# Side-chain changes in a minibinder against a bacterial monooxygenase

The surface that the binder covered on its target, a bacterial monooxygenase, had two parts. One was a polar stretch, rich in aspartate and amide side chains, where a helix ran into a loop. The other was a helical patch of methionine, histidine, isoleucine and tryptophan, flanked by glutamates. None of the binders described here was made or assayed, and all structures and effects on binding are computed predictions.

Target sequence: MITVIVNFKLPHGMSYEEIISKFEKTVQKWSDNQDLIRKNYLIDLDRGIAGGVYLWKEKMHAEIWLGAEFRKMVKDNYGEEPTFQFFETPIVVDNITGDISKE

Starting binder, a helical protein of 92 residues: SAFSRLLEILEAGQEVEKAEEKDAKLEEAIELMDSGELSESEIEELIAVANRYAAEALERVRRGSGGVQAFMLFALIARRLEKILAKIRAAQ

Predicted structure:
Amino acid sequence: MITVIVNFKLPHGMSYEEIISKFEKTVQKWSDNQDLIRKNYLIDLDRGIAGGVYLWKEKMHAEIWLGAEFRKMVKDNYGEEPTFQFFETPIVVDNITGDISKE
Amino acid sequence: SAFSRLLEILEAGQEVEKAEEKDAKLEEAIELMDSGELSESEIEELIAVANRYAAEALERVRRGSGGVQAFMLFALIARRLEKILAKIRAAQ
């Protein structure tokens, strides 16, 4: 499993509601993603930063889905290039489902 | 039929390398999958085909021989069909 932390700067003056509206447009696409285990949408209005934490089955899946098409979408919606941090994820504890996943 | 057209989309999808072509095929596929015209056995067969083509496309990606857009197309179709199949089974 691979975790990818994605961050990008928010345009000056973009409201919380506008950001949520843009997030909601992507929810179905990520829900339909067979390779994505979980996505947490992130927002920090005080620092003007948004993003996502993505948990993937494999690193190649993350590289495909978070590739050039994804970077273009982020730039078109928010005007900024995203940053990416990749982490190997040997253990997941999910207290909502009650599952513990280990590699 | 929706089934026959979806098979054609999957077959043609193996040659897709451009995001615009992938998006156009996916849009048509979604209309057909959401039409309600597919039987349970047709959905199962389409999932099997989409998963096989996704695996083949992924091998091309691993070798650096294209396949990114094709892989995306097949993975998205397979997942949507799995959701539709689950809804059909839950309603019985």

At the start, binder Leu58 and Val61 on helix 3, with Phe71 and Met72 on helix 4, covered the largely hydrophobic patch of target Met60, His61, Ile64 and Trp65. Further along helix 4, binder Leu76, Arg79, Arg80 and Lys83 gathered around target Asp32. Binder Lys22 and Gln69 made polar contacts with target Glu69.

Each candidate carried one change to the binder and was compared with the parent sequence, meaning the best design up to that point.

## Alanine 75 to serine

With alanine 75 changed to serine, predicted binding to the target was enhanced. The alanine, on helix 4, had only grazed target Asp32, Gln34, Asp35 and Trp65. Serine rested against Gln34 and formed a hydrogen bond to Asp35. Elsewhere, binder Arg80 settled against target Asp32, while binder Phe71 lost its packing with target Trp65.

A hydroxyl probably suited this spot because it offered the carboxylate a partner while adding little bulk. This candidate became the parent sequence.

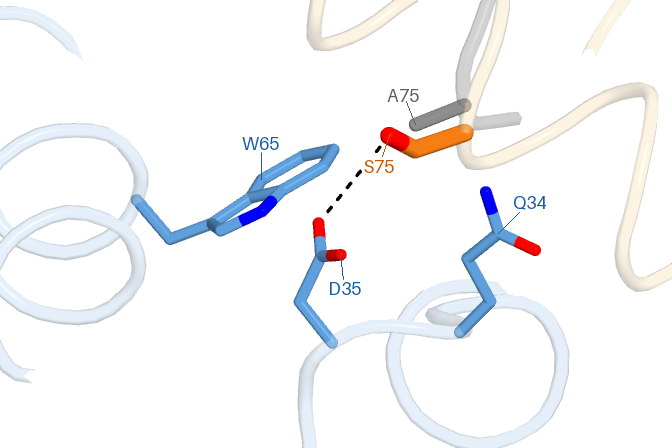
Alanine 75 to serine, with the old side chain in gray, the new one in orange, and target Gln34, Asp35 and Trp65 in blue. Dashes in these pictures mark polar contacts in a single prediction; the text goes by what most predictions agree on, which may be fewer bonds.

## Alanine 19 to leucine

Following the change of alanine 19 to leucine, the complex was predicted to be less stable. On helix 2, alanine had scarcely reached target Glu69, whereas leucine lay against it. Binder Gln69 lost its hydrogen bond to that glutamate, and binder Arg80 its packing against target Asp32. A hydrophobic group beside the carboxylate may have disturbed its polar surroundings. Alanine was kept.

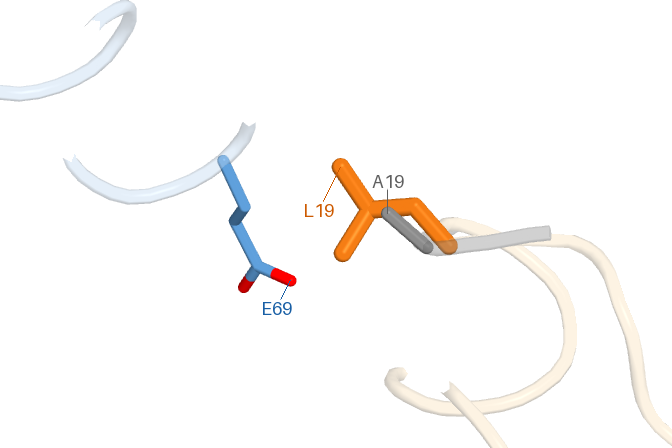
Alanine 19 to leucine, beside target Glu69.

## Alanine 19 to glutamine

Computed binding by the alanine 19 to glutamine variant resembled that of the parent sequence. Like leucine, glutamine leaned on target Glu69, but it cost no contacts elsewhere. An amide was plausibly an easier neighbor for the charge, although the added contact brought no evident benefit. The change was not carried forward.

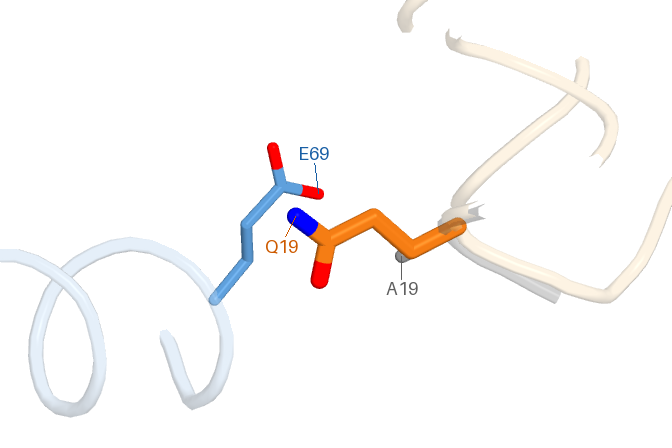
Alanine 19 to glutamine, beside target Glu69.

## Valine 61 to methionine

Changing valine 61 to methionine was expected to reduce binding. Both side chains reached from helix 3 to target Ile64, so the contacts did not explain the difference. One possibility is that a compact, branched valine fitted this space more cheaply than a long methionine, which gives up more freedom when held in place. Valine stayed.

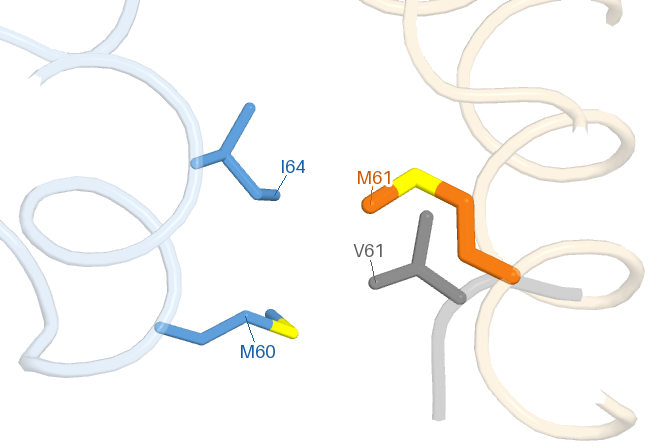
Valine 61 to methionine, with target Met60 and Ile64.

## Leucine 58 to histidine

After leucine 58 was changed to histidine, the modelled complex was much less stable. Leucine on helix 3 had rested on target Met60, and histidine did too, though binder Arg80 lost its packing against target Asp32. The flat, polar imidazole was probably a poor substitute for an aliphatic group against methionine. A contact can persist even when its chemistry changes greatly. The parent sequence kept leucine.

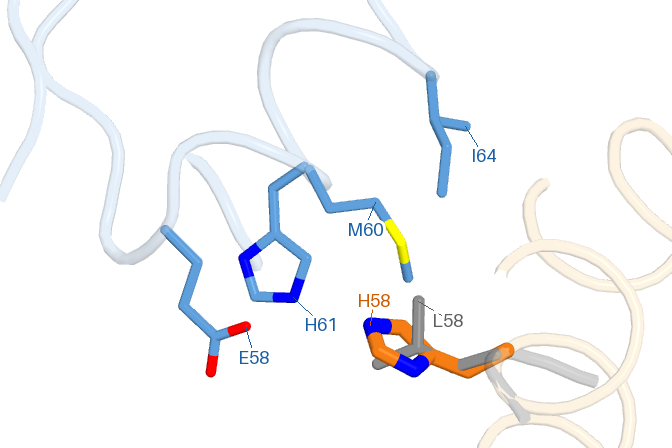
Leucine 58 to histidine, with target Glu58, Met60, His61 and Ile64.

## Arginine 79 to glycine

Predicted binding by the arginine 79 to glycine variant far surpassed that of the parent sequence. The arginine, on helix 4, had lain across target Asp32, Asn33 and Gln34, while glycine only brushed Asp32 and Gln34. Binder Leu76 gained contact with target Asn33, and binder Lys83 lost its salt bridge to target Asp32.

Glycine usually destabilizes a helix, so something presumably outweighed that cost. The arginine may have crowded the target loop, and its removal may have let the neighboring residues seat better. This candidate became the parent sequence.

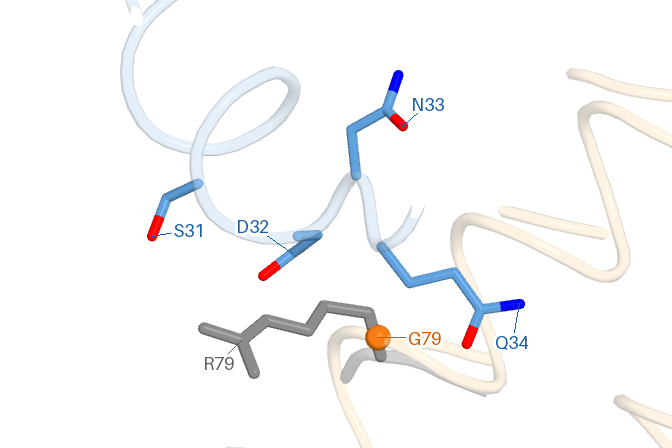
Arginine 79 to glycine, with target Ser31, Asp32, Asn33 and Gln34.

## Alanine 78 to leucine

With alanine 78 changed to leucine, computed binding was reduced. Alanine on helix 4 had made only glancing contact with target Gln34. Leucine pressed against it, and the hydrogen bond from binder Asn51 to that glutamine disappeared. Trading a polar partner for a hydrophobic one was probably unfavorable for the amide, and alanine was retained.

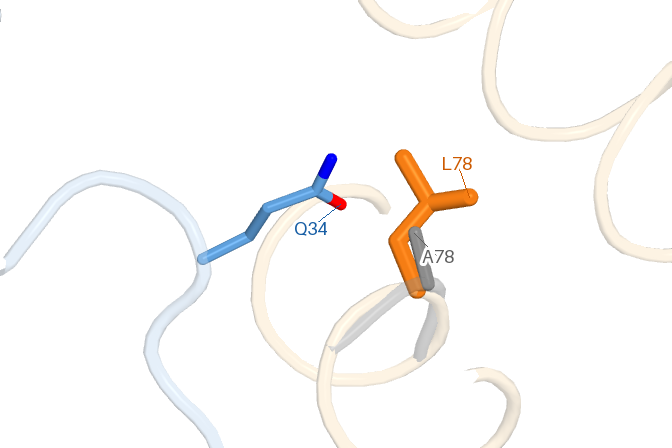
Alanine 78 to leucine, beside target Gln34.

## Methionine 72 to serine

Following the change of methionine 72 to serine, the predicted complex was far less stable. Methionine had stretched from helix 4 across both target Ile64 and Trp65, but serine kept only the tryptophan contact. The short, polar side chain likely left part of the hydrophobic patch poorly covered. The candidate was set aside.

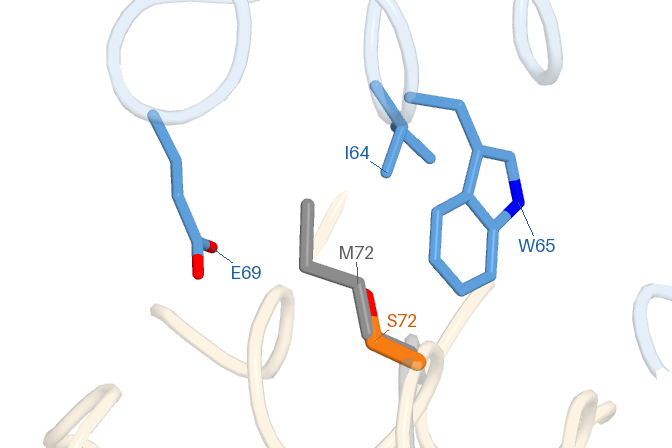
Methionine 72 to serine, with target Ile64, Trp65 and Glu69.

## Valine 61 to serine

Modelled binding by the valine 61 to serine variant trailed that of the parent sequence. In this parent, valine touched both target Met60 and Ile64, and serine hardly reached either. Together with the methionine result, this suggested a need for a hydrophobic side chain of modest size. Valine again stayed.

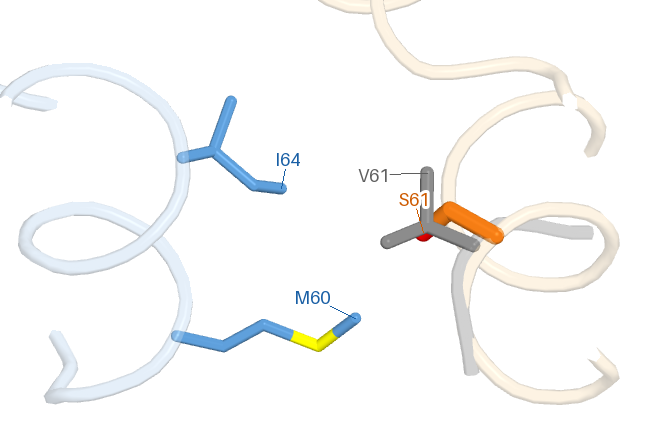
Valine 61 to serine, with target Met60 and Ile64.

## Arginine 80 to asparagine

With arginine 80 changed to asparagine, binding was predicted to be greatly reduced. Arginine on helix 4 had lain against target Asp32 and formed a salt bridge with it. Asparagine made no lasting contact with the target, and binder Lys83 lost its hydrogen bond to the backbone of target Ser31. The shorter, neutral side chain apparently lacked the reach and charge to hold this end of the interface. Arginine was kept.

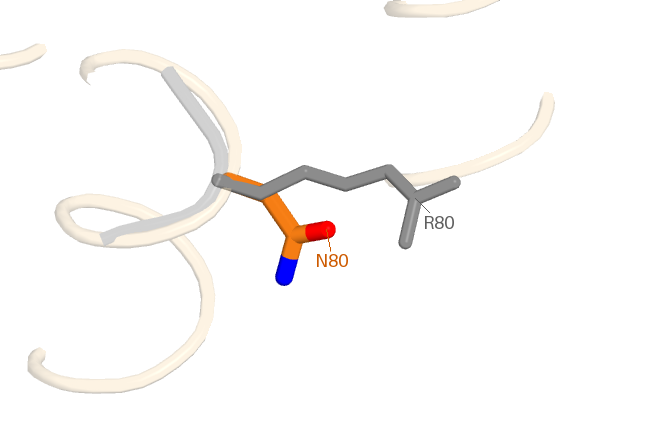
Arginine 80 to asparagine, with the old binder laid onto the new pose and no target residue near enough to be drawn.

## Methionine 72 to isoleucine

After methionine 72 was changed to isoleucine, the computed complex was much less stable. Isoleucine preserved the contacts with target Ile64 and Trp65, and binder Ser75 gained one with Trp65, but binder Gln69 lost its hydrogen bond to target Glu69.

These shifts did not readily explain so large an effect. Since serine had also fared badly, the position may have depended on the length and flexibility of methionine as well as its hydrophobicity. Methionine remained.

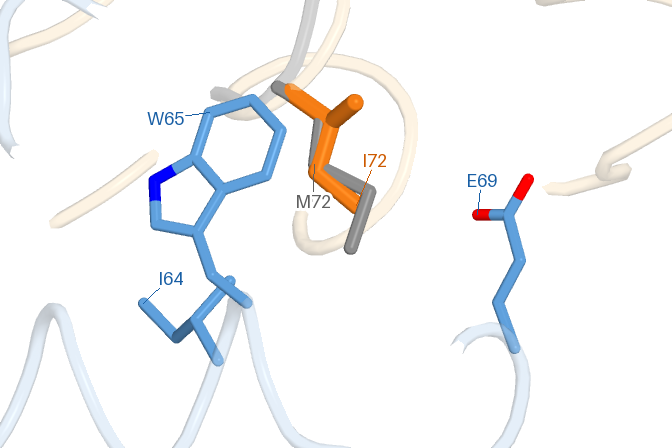
Methionine 72 to isoleucine, with target Ile64, Trp65 and Glu69.

## Phenylalanine 71 to tyrosine

Predicted binding by the phenylalanine 71 to tyrosine variant was similar to that of the parent sequence. Phenylalanine on helix 4 had contacted target Asp35, His61 and Ile64. Tyrosine exchanged His61 for target Trp65 and added a hydrogen bond to Asp35.

Meanwhile, binder Ser75 lost its own bond to that aspartate, binder Asn51 its bond to target Gln34, and binder Leu76 its contact with target Asn33. Gains and losses seemed to cancel, and the parent sequence kept phenylalanine.

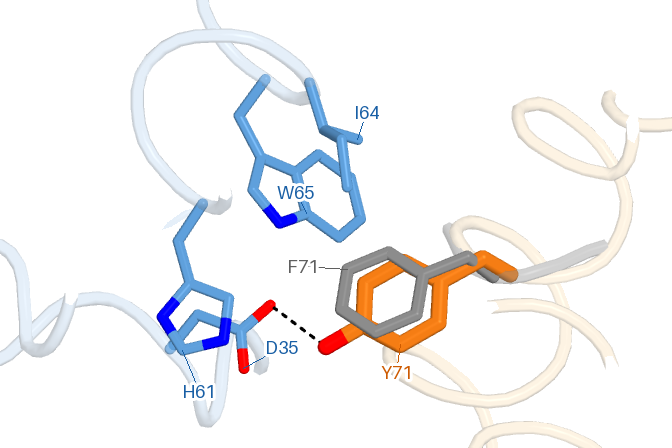
Phenylalanine 71 to tyrosine, with target Asp35, His61, Ile64 and Trp65.

## Lysine 83 to tyrosine

Changing lysine 83 to tyrosine was expected to weaken binding sharply. Lysine on helix 4 had formed hydrogen bonds with both the side chain and the backbone of target Ser31, whereas tyrosine merely skimmed target Gln28 and Asp32. Packing was also lost between binder Arg62 and target Met60, and between binder Leu76 and target Asp32.

Binder Asp23 no longer sat near the like charge of target Glu69, but any relief was evidently too small. The rigid ring probably could not place a donor where the flexible lysine had. Lysine was retained.

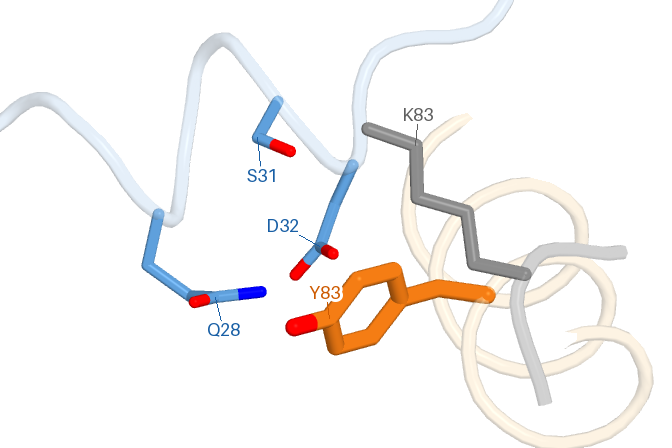
Lysine 83 to tyrosine, with target Gln28, Ser31 and Asp32.

## Alanine 54 to lysine

Following the change of alanine 54 to lysine, the modelled complex was more stable. Alanine on helix 3 had made no consistent contact with the target. Lysine reached the target loop, forming a hydrogen bond to Gln34 and a salt bridge with Asp35. Binder Glu82 also gained packing and a hydrogen bond with that glutamine, and binder Phe71 regained target Trp65.

A long, positive side chain appeared well suited to spanning the gap to an acidic loop. This candidate became the parent sequence.

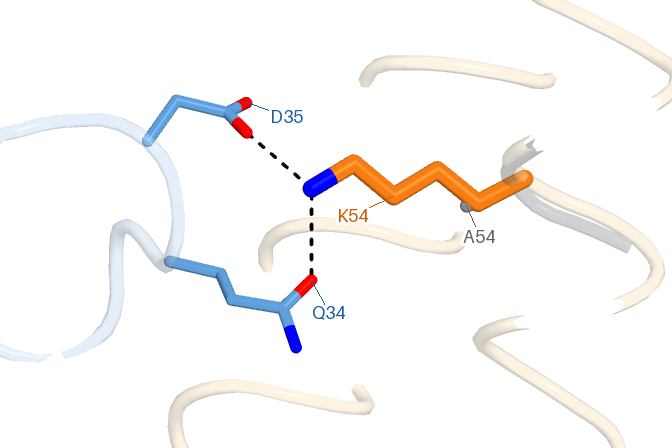
Alanine 54 to lysine, with target Gln34 and Asp35.

## Arginine 80 to leucine

Computed binding by the arginine 80 to leucine variant fell far behind that of the parent sequence. Leucine still lay against target Asp32 but could not form arginine's salt bridge, and binder Leu76 lost contact with the same aspartate. Binder Lys83 gained a salt bridge to it, and binder Asp23 was no longer close to target Glu69, yet neither shift compensated. Packing without charge seemed insufficient here, and arginine stayed.

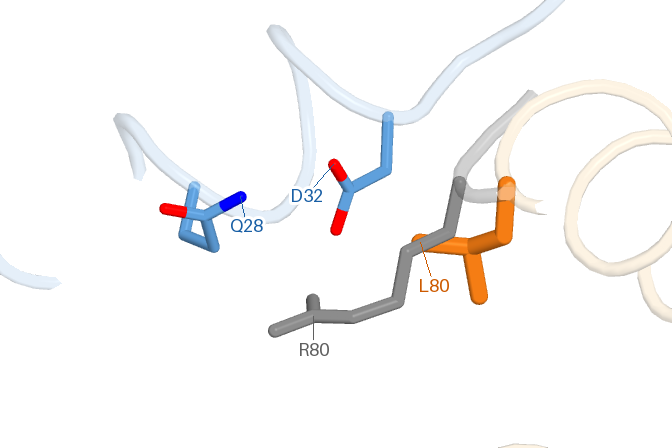
Arginine 80 to leucine, with target Gln28 and Asp32.

## Lysine 54 to arginine

With lysine 54 changed to arginine, predicted binding was reduced. Arginine kept the hydrogen bond to target Gln34 and the salt bridge with target Asp35, and added a hydrogen bond to target His61. The contacts therefore did not account for the outcome, although the broader guanidinium group may have been harder to accommodate. Lysine was kept.

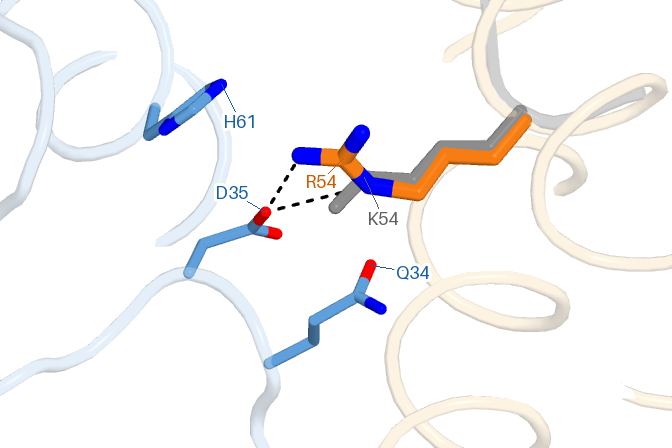
Lysine 54 to arginine, with target Gln34, Asp35 and His61.

## Arginine 80 to lysine

Following the change of arginine 80 to lysine, the complex was predicted to be about equally stable. Lysine stayed against target Asp32 without the salt bridge, and binder Leu76 lost its contact with that residue.

Leucine had incurred those same losses and fared much worse. A long, positively charged side chain near the aspartate may thus have mattered more than an exact salt-bridge geometry. The parent sequence was left unchanged.

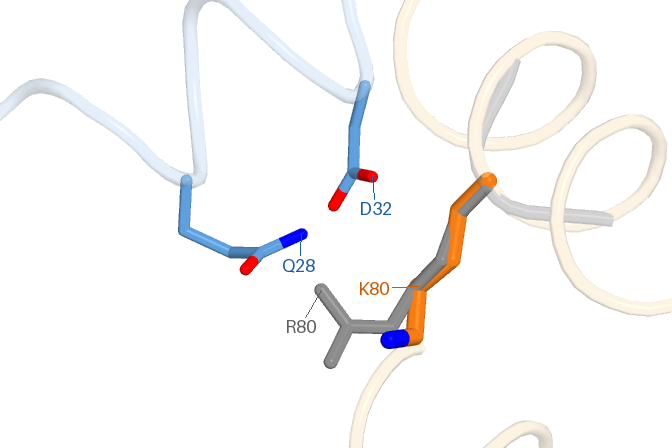
Arginine 80 to lysine, with target Gln28 and Asp32.

## Glutamine 14 to serine

Modelled binding by the glutamine 14 to serine variant resembled that of the parent sequence. Neither side chain at this helix 1 position made a persistent contact with the target, which probably explained the indifference. The change was not carried forward.

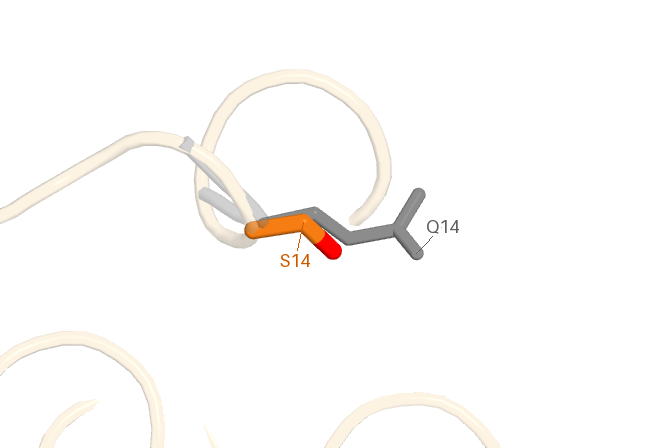
Glutamine 14 to serine, with no target residue near enough to be drawn.

## The best design of the series

The best candidate combined three changes: alanine 75 to serine, arginine 79 to glycine and alanine 54 to lysine. Its predicted binding was far better than that of the starting binder, and its interface was modelled with confidence.

Final sequence: SAFSRLLEILEAGQEVEKAEEKDAKLEEAIELMDSGELSESEIEELIAVANRYKAEALERVRRGSGGVQAFMLFSLIAGRLEKILAKIRAAQ

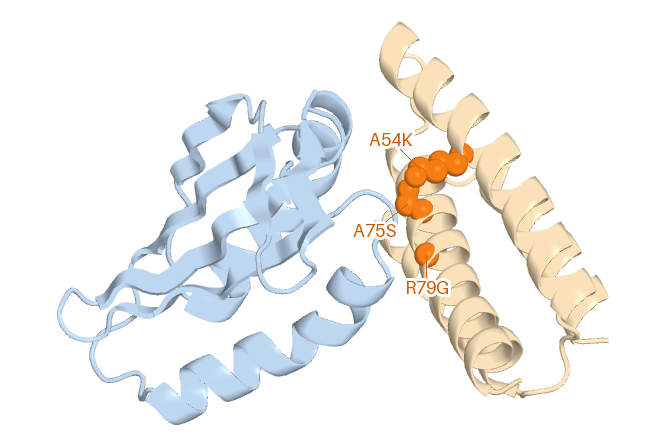
The whole final complex, with the target in pale blue, the binder in pale orange, and the side chains that differ from the start as orange spheres.

## What this target wanted from a binder

Over target Met60, Ile64 and Trp65, the predictions favored hydrophobic binder side chains of particular shapes: leucine at 58, compact valine at 61 and flexible methionine at 72. At binder position 71, either phenylalanine or tyrosine served.

Along target Ser31 to Asp35, they favored hydrogen-bond donors and well-placed positive charge. On the binder, this meant Lys54 and Ser75 facing target Asp35, arginine or lysine at 80 beside target Asp32, and Lys83 reaching target Ser31. Binder position 79 appeared to need room instead, since glycine far outperformed arginine.

The predictions argued against polar replacements at binder positions 58, 61 and 72, and against neutral ones at 80 and 83. They also disfavored leucine at 19 or 78, where it met polar target residues and existing hydrogen bonds were lost. Even conservative changes, to methionine at 61, isoleucine at 72 or arginine at 54, lowered predicted binding, which suggested that shape mattered alongside chemical class.